# Remodelling a nanobody interface on a bacterial PTS EIIA type-2 domain

## The target and its site

The target was a PTS EIIA type-2 domain-containing protein from Bacteria, a family whose members pass phosphoryl groups along during sugar uptake. The sequence studied may be one domain of a longer protein.

Target sequence: MKIDEILKKESVIPDLAGKNKPEVIKEMAQCLKKNNIIKNDQALFETLMEREKLGSTGIGENVAIPHGKSDEVTKIITVFARSLNGVDFESLDQKPVHFVCMVIAPAHSTGQHLKVLARISRLFKNQGLREGVLKSENSDAIYSILLEEDSKFI

The binder was a nanobody, and both chains are numbered sequentially as shown.

Starting design: QVQLVESGGGSVQAGGSLRLSCAASGRTFSSLNFAWFRQAPGKERENVAVITSIGGRPYYAESVKGRFTISRDNAKNTVYLQMNSLKPEDTAVYYCAAGNVEPILSGYKEGMSYWGQGTQVTVSS

Here is the predicted structure of the unmutated complex.
């Protein structure tokens, strides 16, 4: 499943205001509500925070991939956000997070979202992509770089 | 192909300690993510602890944080679970599992390709 199938241009946040895990997850859930993708951003926030209790999705190399299921979506959707200053996401490597990709799957998903998580993780192993996203002028430039790098995967 | 063999299970009184070992054979040990899972009677198999190949801090289920420690010895191709301050609710069959190199999947059973046969841990009050 390619990034352009699950990420809308409007769901790219060029600079997060949140400074820590709860603030960032709340801000990204509110983005989905603002874009009329979900109605109950508080319920989504709680679901995502519950998942974080099992182990931080800040997996290292400045990347976090918060994820959860919602009955408000019929297909996998994502929100991508950059933090120029860095977020304390309780990352496994104890470093700040600059790239957050939130993944929301339908409530009855049978694991297709796990393939999406793996794809995002592989994308952000590319240091050139990480540097390019940080240097991008705006959300449109971020979106374009993400799609360009993703197009190199089968 | 990777084969995983758990050992070190047994019976212990509450407050006691056990150390589980998982000997891995076959493919390159250092490239695998490892996890311990457990399954109590009548319950679903749950993740207990994860140690990834990328060298990040191990992570643990909330119910075992501060009591259990996962570690790996690349020279011996062995993963360990040190279990301290054991409680009756820790009674379960413990499984060693290994999977792909994507760290984000290491806490999910669907991200594991190889499983041991399990070792019983019984904690009496």
């Amino acid at each position: 499943m390619k990034i352009d199938e699950i990420l809308k241009k409007e769901s790219v946040i060029p600079d997060l205001a949140g400074k820590n895990k709860p603030e960032v997850i709340k801000e990204m859930a509110q983005c989905l509500k603002k874009n009329n993708i979900i109605k109950n951003d508080q319920a989504l926030f709680e679901t995502l925070m519950e998942r974080e209790k099992l182990g931080s999705t800040g997996i290292g190399e400045n990347v976090a991939i918060p994820h959860g299921k919602s009955d408000e979506v019929t297909k996998i959707i994502t929100v991508f956000a950059r933090s120029l200053n860095g977020v304390d996401f309780e990352s496994l490597d104890q470093k700040p997070v600059h790239f957050v990709c939130m993944v929301i799957a339908p409530a009855h998903s049978t694991g297709q979202h796990l393939k999406v998580l793996a794809r995002i993780s592989r994308l952000f192993k590319n240091q050139g992509l990480r540097e390019g996203v940080l240097k991008s002028e705006n959300s449109d430039a971020i979106y374009s770089i993400l799609l360009e790098e993703d197009s190199k995967f089968i | 192909q990777v084969q995983l063999v758990e050992s070190g299970g047994g019976s212990v009184q509450a407050g006691g300690s056990l150390r589980l070992s998982c000997a891995a054979s076959g493919r390159t040990f250092s490239s695998l993510n490892f996890a311990w899972f457990r399954q109590a009677p009548g319950k679903e198999r749950e993740n207990v602890a994860v140690i990834t190949s990328i060298g990040g801090r191990p992570y643990y289920a909330e119910s075992v944080k501060g009591r259990f420690t996962i570690s790996r010895d690349n020279a011996k191709n062995t993963v360990y679970l040190q279990m301290n301050s054991l409680k009756p609710e820790d009674t379960a069959v413990y499984y060693c599992a290994a999977g792909n190199v994507e760290p984000i999947l290491s806490g999910y059973k669907e991200g594991m390709s190889y499983w041991g046969q399990g070792t019983q841990v019984t904690v009496s009050s």

The site combined greasy and charged surface. Target helices supplied Leu54, Leu114, Leu117 and Ala118, along with the basic residues Arg51, Lys53, Arg122 and Lys125. A strand contributed His67, and loops contributed Gly55 to Gly60 and Leu92 to Gln94. In the starting design, CDR2 of the binder lay near Leu54 and Leu92, while CDR3 covered much of the rest.

No binding was ever measured: the structures and the outcomes below are all a model's predictions. Each step altered the working design, meaning the best design up to that point.

## Step 1: R57V, L105M and Y108G

Binder Arg57, in CDR2, lightly touched target Leu92 and Gln94. In CDR3, Leu105 packed against Leu114 and Leu117, while Tyr108 hydrogen-bonded to Arg51 and His67 and also packed against Leu114. The triple variant was a poorer predicted binder, so the working design stayed unchanged. The model could not place the variant with confidence. Glycine has no side chain to replace the tyrosine's contacts, which probably contributed.

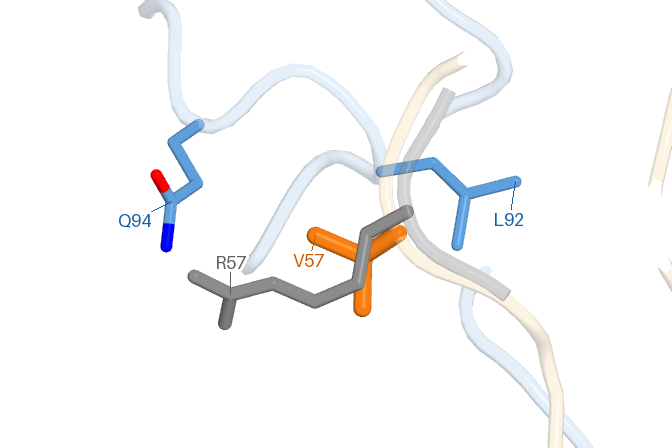
R57V near target Leu92 and Gln94, laid onto the earlier design's pose, with the old side chain gray, the new one orange and target residues blue. The close-ups each come from a single predicted structure, whose polar contacts are dashed; some don't hold up in repeat predictions, and the text doesn't count them.

## Step 2: G56K and Y108P

Gly56, in CDR2, made only slight contact with target Leu92. Tyr108 was again the residue bonded to Arg51 and His67. Together, G56K and Y108P were predicted to weaken binding, and neither was kept. No reliable arrangement at the site emerged. Proline has neither an aromatic ring nor a hydroxyl, so it probably could not stand in for Tyr108; the share due to Lys56 is unknown.

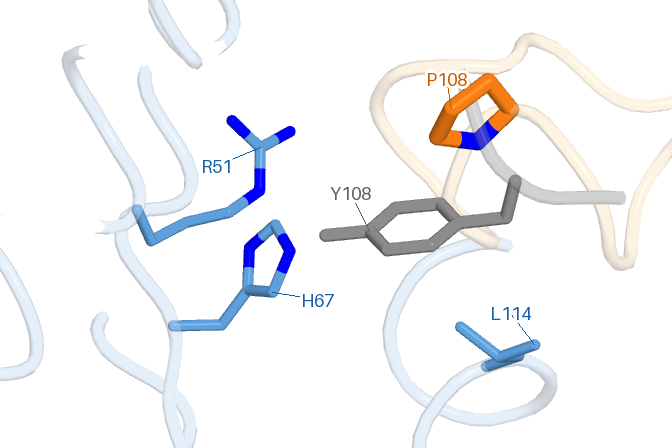
Y108P beside target Arg51, His67 and Leu114, laid onto the earlier design's pose.

## Step 3: Y59R and I104T

Tyr59 of CDR2 packed against target Leu54, Gly55 and Leu92. Ile104 of CDR3 sat among Thr57, Ile59, Ile65, His67 and Leu117. The pair made a poorer predicted binder, and the working design was retained. Its contacts could not be assigned with confidence. Threonine is smaller and more polar than isoleucine, a likely disadvantage beside so many greasy target residues, although Y59R may also have contributed.

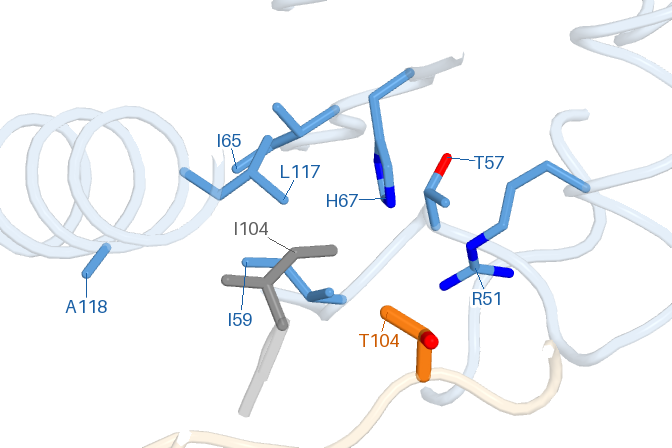
I104T with target Arg51, Thr57, Ile59, Ile65, His67, Leu117 and Ala118, laid onto the earlier design's pose.

## Step 4: E102L and Y108H

Glu102, in CDR3, packed against target Ala118, Ser121 and Arg122, hydrogen-bonded to Ser121 and formed a salt bridge with Lys125. Tyr108 kept its contacts with Arg51, His67 and Leu114. With both residues replaced, binding was predicted to be weaker, and the changes were dropped. The model offered no dependable pose. Leucine carries no charge and cannot form the salt bridge, which may explain part of the loss.

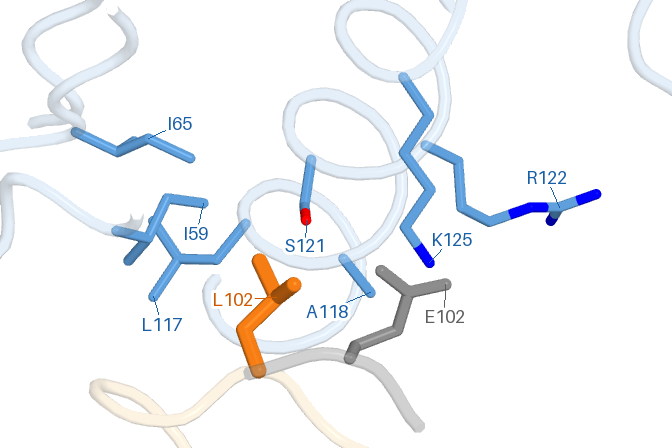
E102L near target Ile59, Ile65, Leu117, Ala118, Ser121, Arg122 and Lys125, laid onto the earlier design's pose.

## Step 5: L105F and Y108H

Here Y108H appeared with a different partner. Leu105 packed against target Leu114 and Leu117, and Tyr108 bridged Arg51, His67 and Leu114. The variant was a poorer predicted binder, leaving the working design in place. Again, no trustworthy set of new contacts was obtained. Phenylalanine is greasy like leucine but bulkier, so size may have been a problem at 105; the step cannot separate that from the loss of Tyr108.

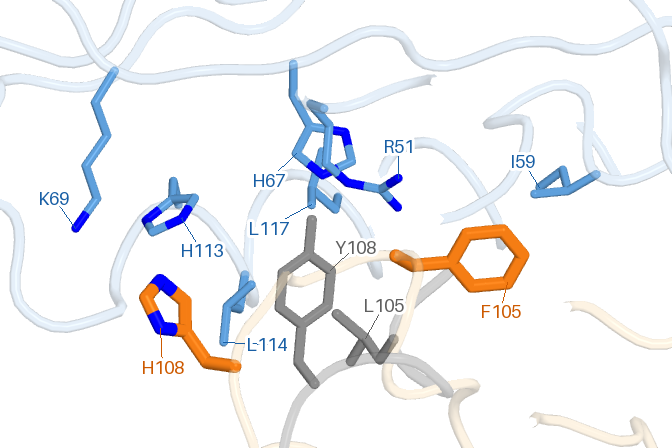
Y108H and L105F with target Arg51, Ile59, His67, Lys69, His113, Leu114 and Leu117, laid onto the earlier design's pose.

## Step 6: P103I and G107F

Neither Pro103 nor Gly107, both in CDR3, had a steady contact with the target. Replacing them gave a better predicted binder, and both changes were carried forward. Ile103 now packed against target Ile59, and Phe107 against Leu54 and Gly55, while Ile104 lost its contact with Ile65. The likely reason is the added greasy surface, though the two changes were not tested apart.

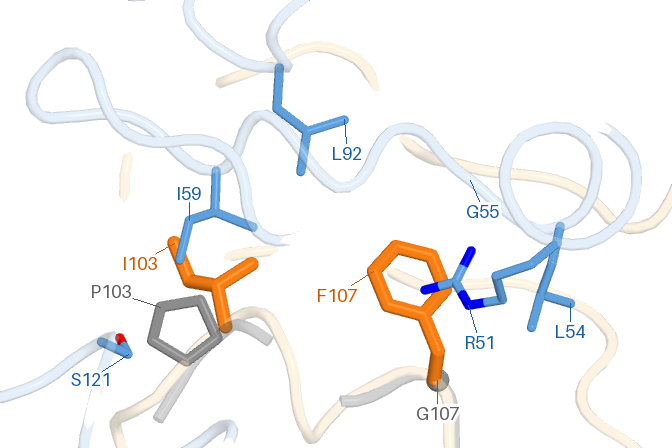
G107F and P103I with target Arg51, Leu54, Gly55, Ile59, Leu92 and Ser121.

## Step 7: G56M, R57H and M112L

In CDR2, Gly56 and Arg57 each grazed target Leu92. Met112, in CDR3, had no steady contact. The triple variant was predicted to bind about as well as the working design, which was therefore left as it was. Met56 packed against Ile59 and Leu92, His57 packed against Gln94, and Leu112 remained clear of the target. The extra contacts brought no predicted gain, and the contacts themselves do not show why.

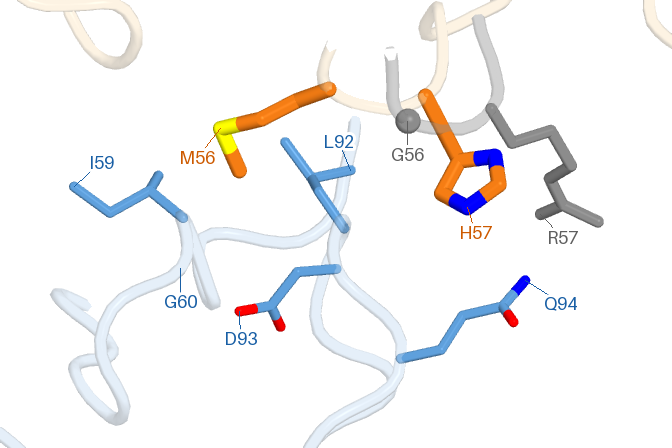
G56M and R57H with target Ile59, Gly60, Leu92, Asp93 and Gln94.

## Step 8: Y59V, F107Y and Y108I

By this point the side chain of Tyr59 hydrogen-bonded to the backbone of target Lys53 and Leu54. Phe107 packed against Leu54 and Gly55, and Tyr108 held Arg51 and His67. All three were altered, and the result was a far poorer predicted binder; nothing was carried forward. The variant had no confidently modelled interface. Valine and isoleucine cannot make side-chain hydrogen bonds, so losing those of both tyrosines is a plausible cause.

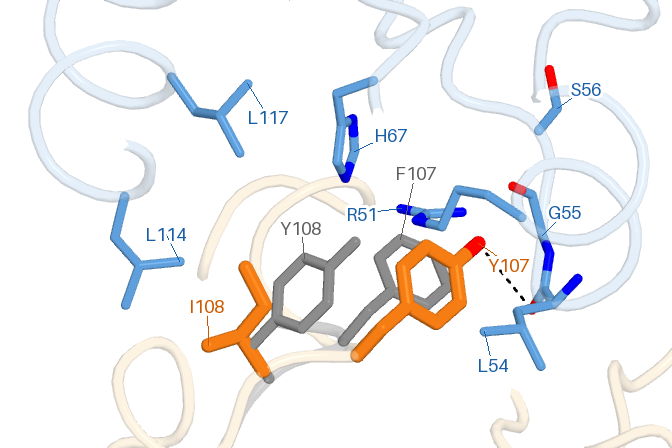
F107Y and Y108I with target Arg51, Leu54, Gly55, Ser56, His67, Leu114 and Leu117.

## Step 9: L105F and F107N

Leu105 packed against target Leu114, and Phe107 against Leu54 and Gly55. Exchanging both was predicted to weaken binding greatly, and the working design stood. The model settled on no convincing placement. Asparagine is polar and smaller than phenylalanine, so it probably suited the surface around Leu54 less well, while the bulk of Phe105 may have added to the loss.

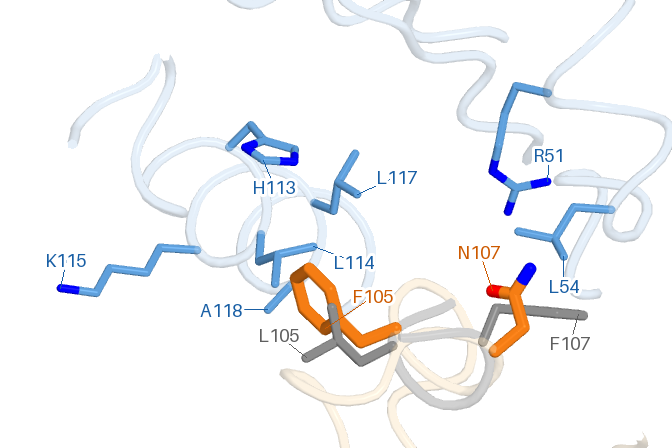
F107N and L105F with target Arg51, Leu54, His113, Leu114, Lys115, Leu117 and Ala118, laid onto the earlier design's pose.

## Step 10: V101Q, E102W and Y108W

Val101 brushed target Lys125. Glu102 formed a salt bridge with that lysine and packed against Ala118 and Arg122, while Tyr108 bonded to Arg51 and His67. The three changes made a far poorer predicted binder and were discarded. No new contacts could be read with confidence. Tryptophan at 102 lacks the negative charge needed to pair with Lys125, one probable factor among the three changes.

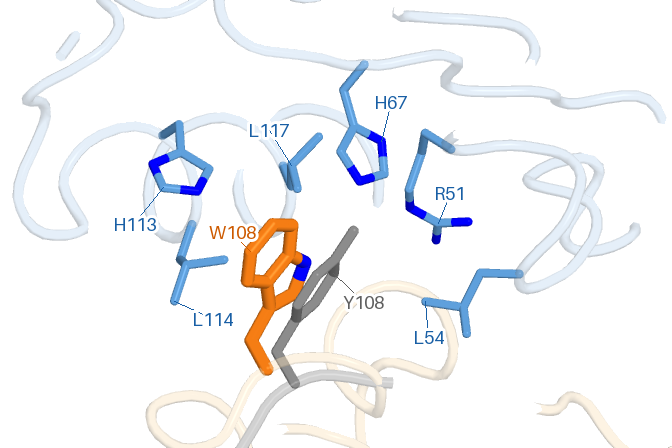
Y108W with target Arg51, Leu54, His67, His113, Leu114 and Leu117.

## Step 11: E102Y and E110L

Glu102 still paired with target Lys125, and Glu110, also in CDR3, lightly touched Leu114. With both replaced, the design was a poorer predicted binder, so the working design was kept. This time the interface was resolved: Tyr102 packed against Ala118, Ser121 and Arg122, and Leu110 lightly met target Thr110, Gly111 and Leu114. Packing at 102 survived but the salt bridge did not, which suggests that the charge mattered.

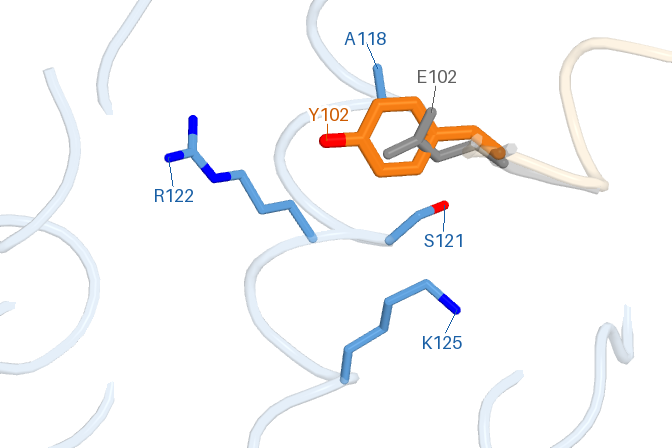
E102Y with target Ala118, Ser121, Arg122 and Lys125.

## Step 12: R57I and E110F

Both original residues had light contacts, Arg57 with target Leu92 and Glu110 with Leu114. Replacing them was predicted to weaken binding severely, and neither change was retained. The new side chains could not be placed reliably. Such slight original contacts do not explain so large a loss.

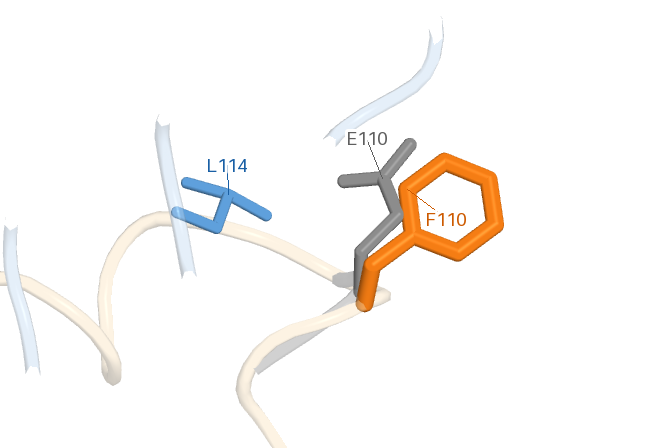
E110F near target Leu114, laid onto the earlier design's pose.

## Step 13: G56M, R57H and Y59T

G56M and R57H returned, now with Y59T. Gly56 and Arg57 only skimmed target Leu92, whereas Tyr59 packed against Leu54 and Gly55 and bonded to the backbone of Lys53 and Leu54. The combination was a far better predicted binder and became the working design. Met56 packed against Ile59, Leu92 and Asp93. His57 hydrogen-bonded to Gln94 and, backbone to backbone, to Leu92. Thr59 packed against Gly55 and Leu92. Since the first two changes had brought no gain alongside M112L, Y59T probably mattered, perhaps because threonine is smaller.

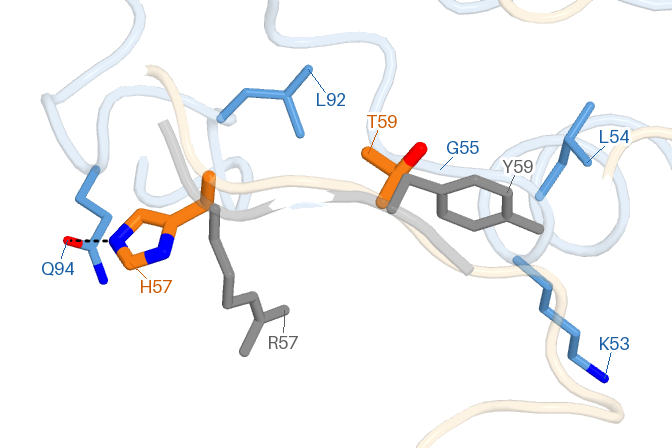
Y59T and R57H with target Lys53, Leu54, Gly55, Leu92 and Gln94.

## Step 14: E102W and Y108D

Glu102 hydrogen-bonded to target Ser121 and formed its salt bridge with Lys125. Tyr108 bonded to Arg51 and His67 and packed against Leu114. Changing both gave a far poorer predicted binder, and the working design was unaltered. Its interface was not modelled with confidence. Aspartate has no aromatic ring to pack as tyrosine did, and Trp102 has no charge for Lys125; either could have contributed.

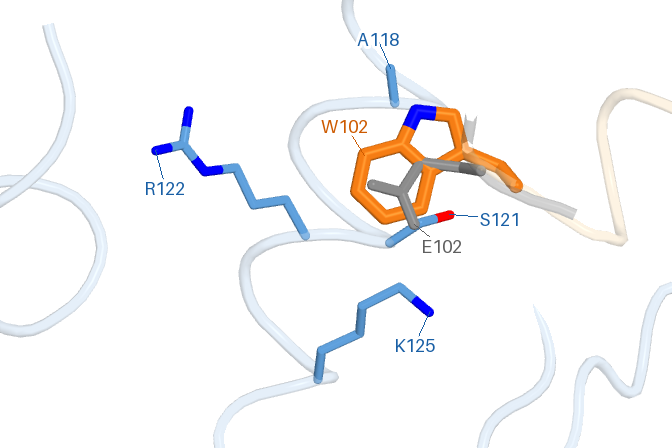
E102W with target Ala118, Ser121, Arg122 and Lys125.

## Step 15: T59D, E102K and Y108F

Thr59 packed against target Gly55 and Leu92, Glu102 paired with Lys125, and Tyr108 contacted Arg51, His67 and Leu114. The triple change was predicted to weaken binding greatly and was set aside. No firm pose was recovered. Lys102 would bring positive charge towards Arg122 and Lys125, a likely source of repulsion. Phe108 keeps the ring but not the hydroxyl, though its own effect was not isolated.

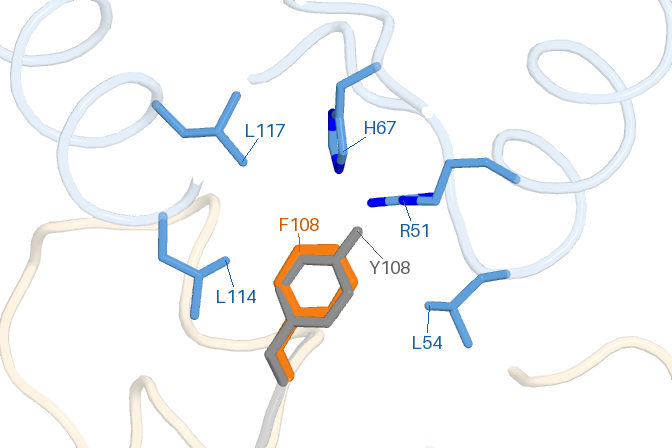
Y108F with target Arg51, Leu54, His67, Leu114 and Leu117, laid onto the earlier design's pose.

## Step 16: G111A and M112L

Gly111 and Met112, late in the binder's CDR3, had no steady contact with the target. Their replacement gave a better predicted binder, and both changes joined the working design. Ala111 and Leu112 made no steady target contact either, so the contacts do not explain the gain.

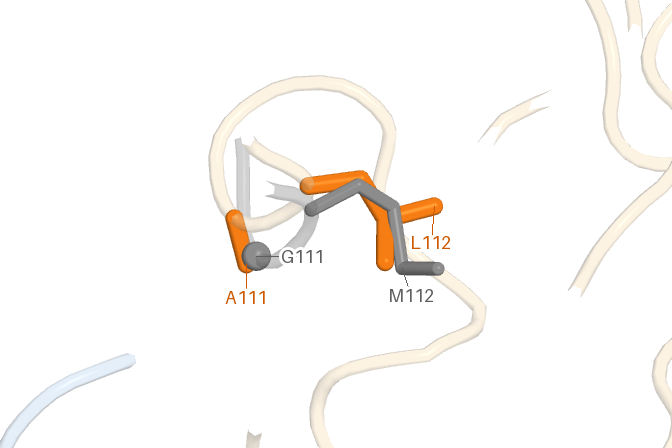
G111A and M112L, with no target residue close enough to be drawn.

## Step 17: I104H, F107V and Y108S

Ile104 packed against target Thr57, Ile59, His67 and Leu117; Phe107 against Leu54 and Gly55; and Tyr108 against Arg51, His67 and Leu114. With all three replaced, the variant was a far poorer predicted binder, and the working design remained that of step 16. The model found no credible arrangement for it. The new residues are smaller or more polar than the old, which probably cost greasy contact.

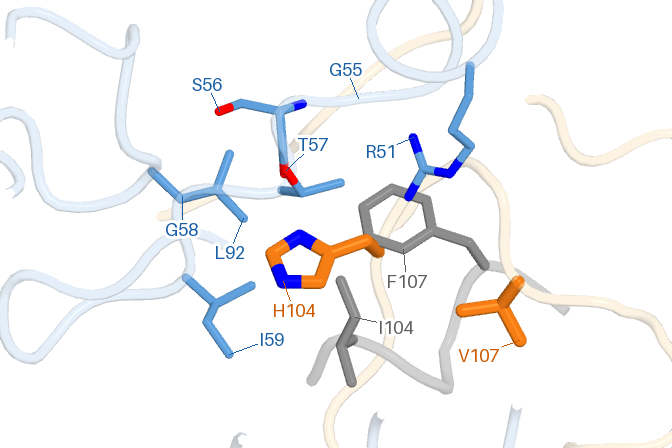
I104H and F107V with target Arg51, Gly55, Ser56, Thr57, Gly58, Ile59 and Leu92, laid onto the earlier design's pose.

## The final design

The best design overall was the one reached at step 16, carrying G56M, R57H, Y59T, P103I, G107F, G111A and M112L. It was a far better predicted binder than the starting design, with a confidently modelled interface.

Final design: QVQLVESGGGSVQAGGSLRLSCAASGRTFSSLNFAWFRQAPGKERENVAVITSIGMHPTYAESVKGRFTISRDNAKNTVYLQMNSLKPEDTAVYYCAAGNVEIILSFYKEALSYWGQGTQVTVSS

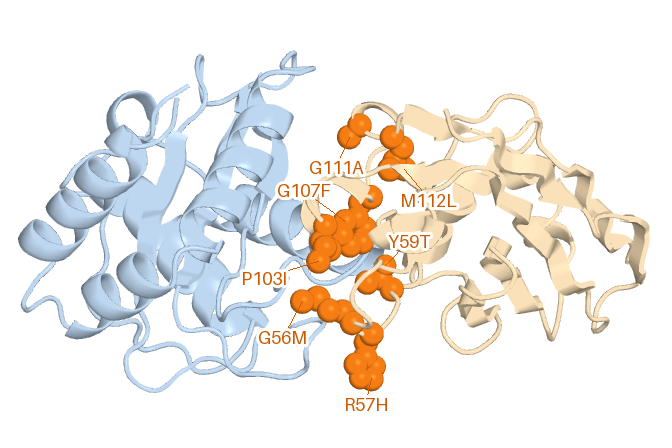
The whole final complex, with the target pale blue, the binder pale orange and the side chains that differ from the start shown as orange spheres.

## What this target wants from a binder

The predictions favored a CDR3 that matched both sides of the site's character. At 108 they favored tyrosine, which reached Arg51, His67 and Leu114; every replacement tried there lost, though always alongside other changes. At 102 they favored glutamate, facing Ser121, Arg122 and Lys125. Uncharged and positively charged replacements all fared worse, again never alone.

Greasy side chains suited the positions between these two. Isoleucine at 104 and leucine at 105 were never improved upon, and even greasy methionine and phenylalanine failed at 105 in combination. Isoleucine at 103 and phenylalanine at 107 arrived together, so their shares of the gain are unknown. Later replacements of Phe107 all lost in company with other changes.

In CDR2, the favored set was methionine at 56, histidine at 57 and threonine at 59, near Ile59, Leu92 and Gln94. Threonine probably carried much of that gain, whereas arginine, valine and aspartate at 59 each appeared in losing combinations. Alanine at 111 and leucine at 112 also helped as a pair, for reasons the contacts do not reveal.

The predictions therefore advise against removing the negative charge at 102, replacing the tyrosine at 108, or putting small or polar residues at 104 and 107. Greasy replacements for Glu110 also fared poorly, but only in pairs, so that warning is weaker.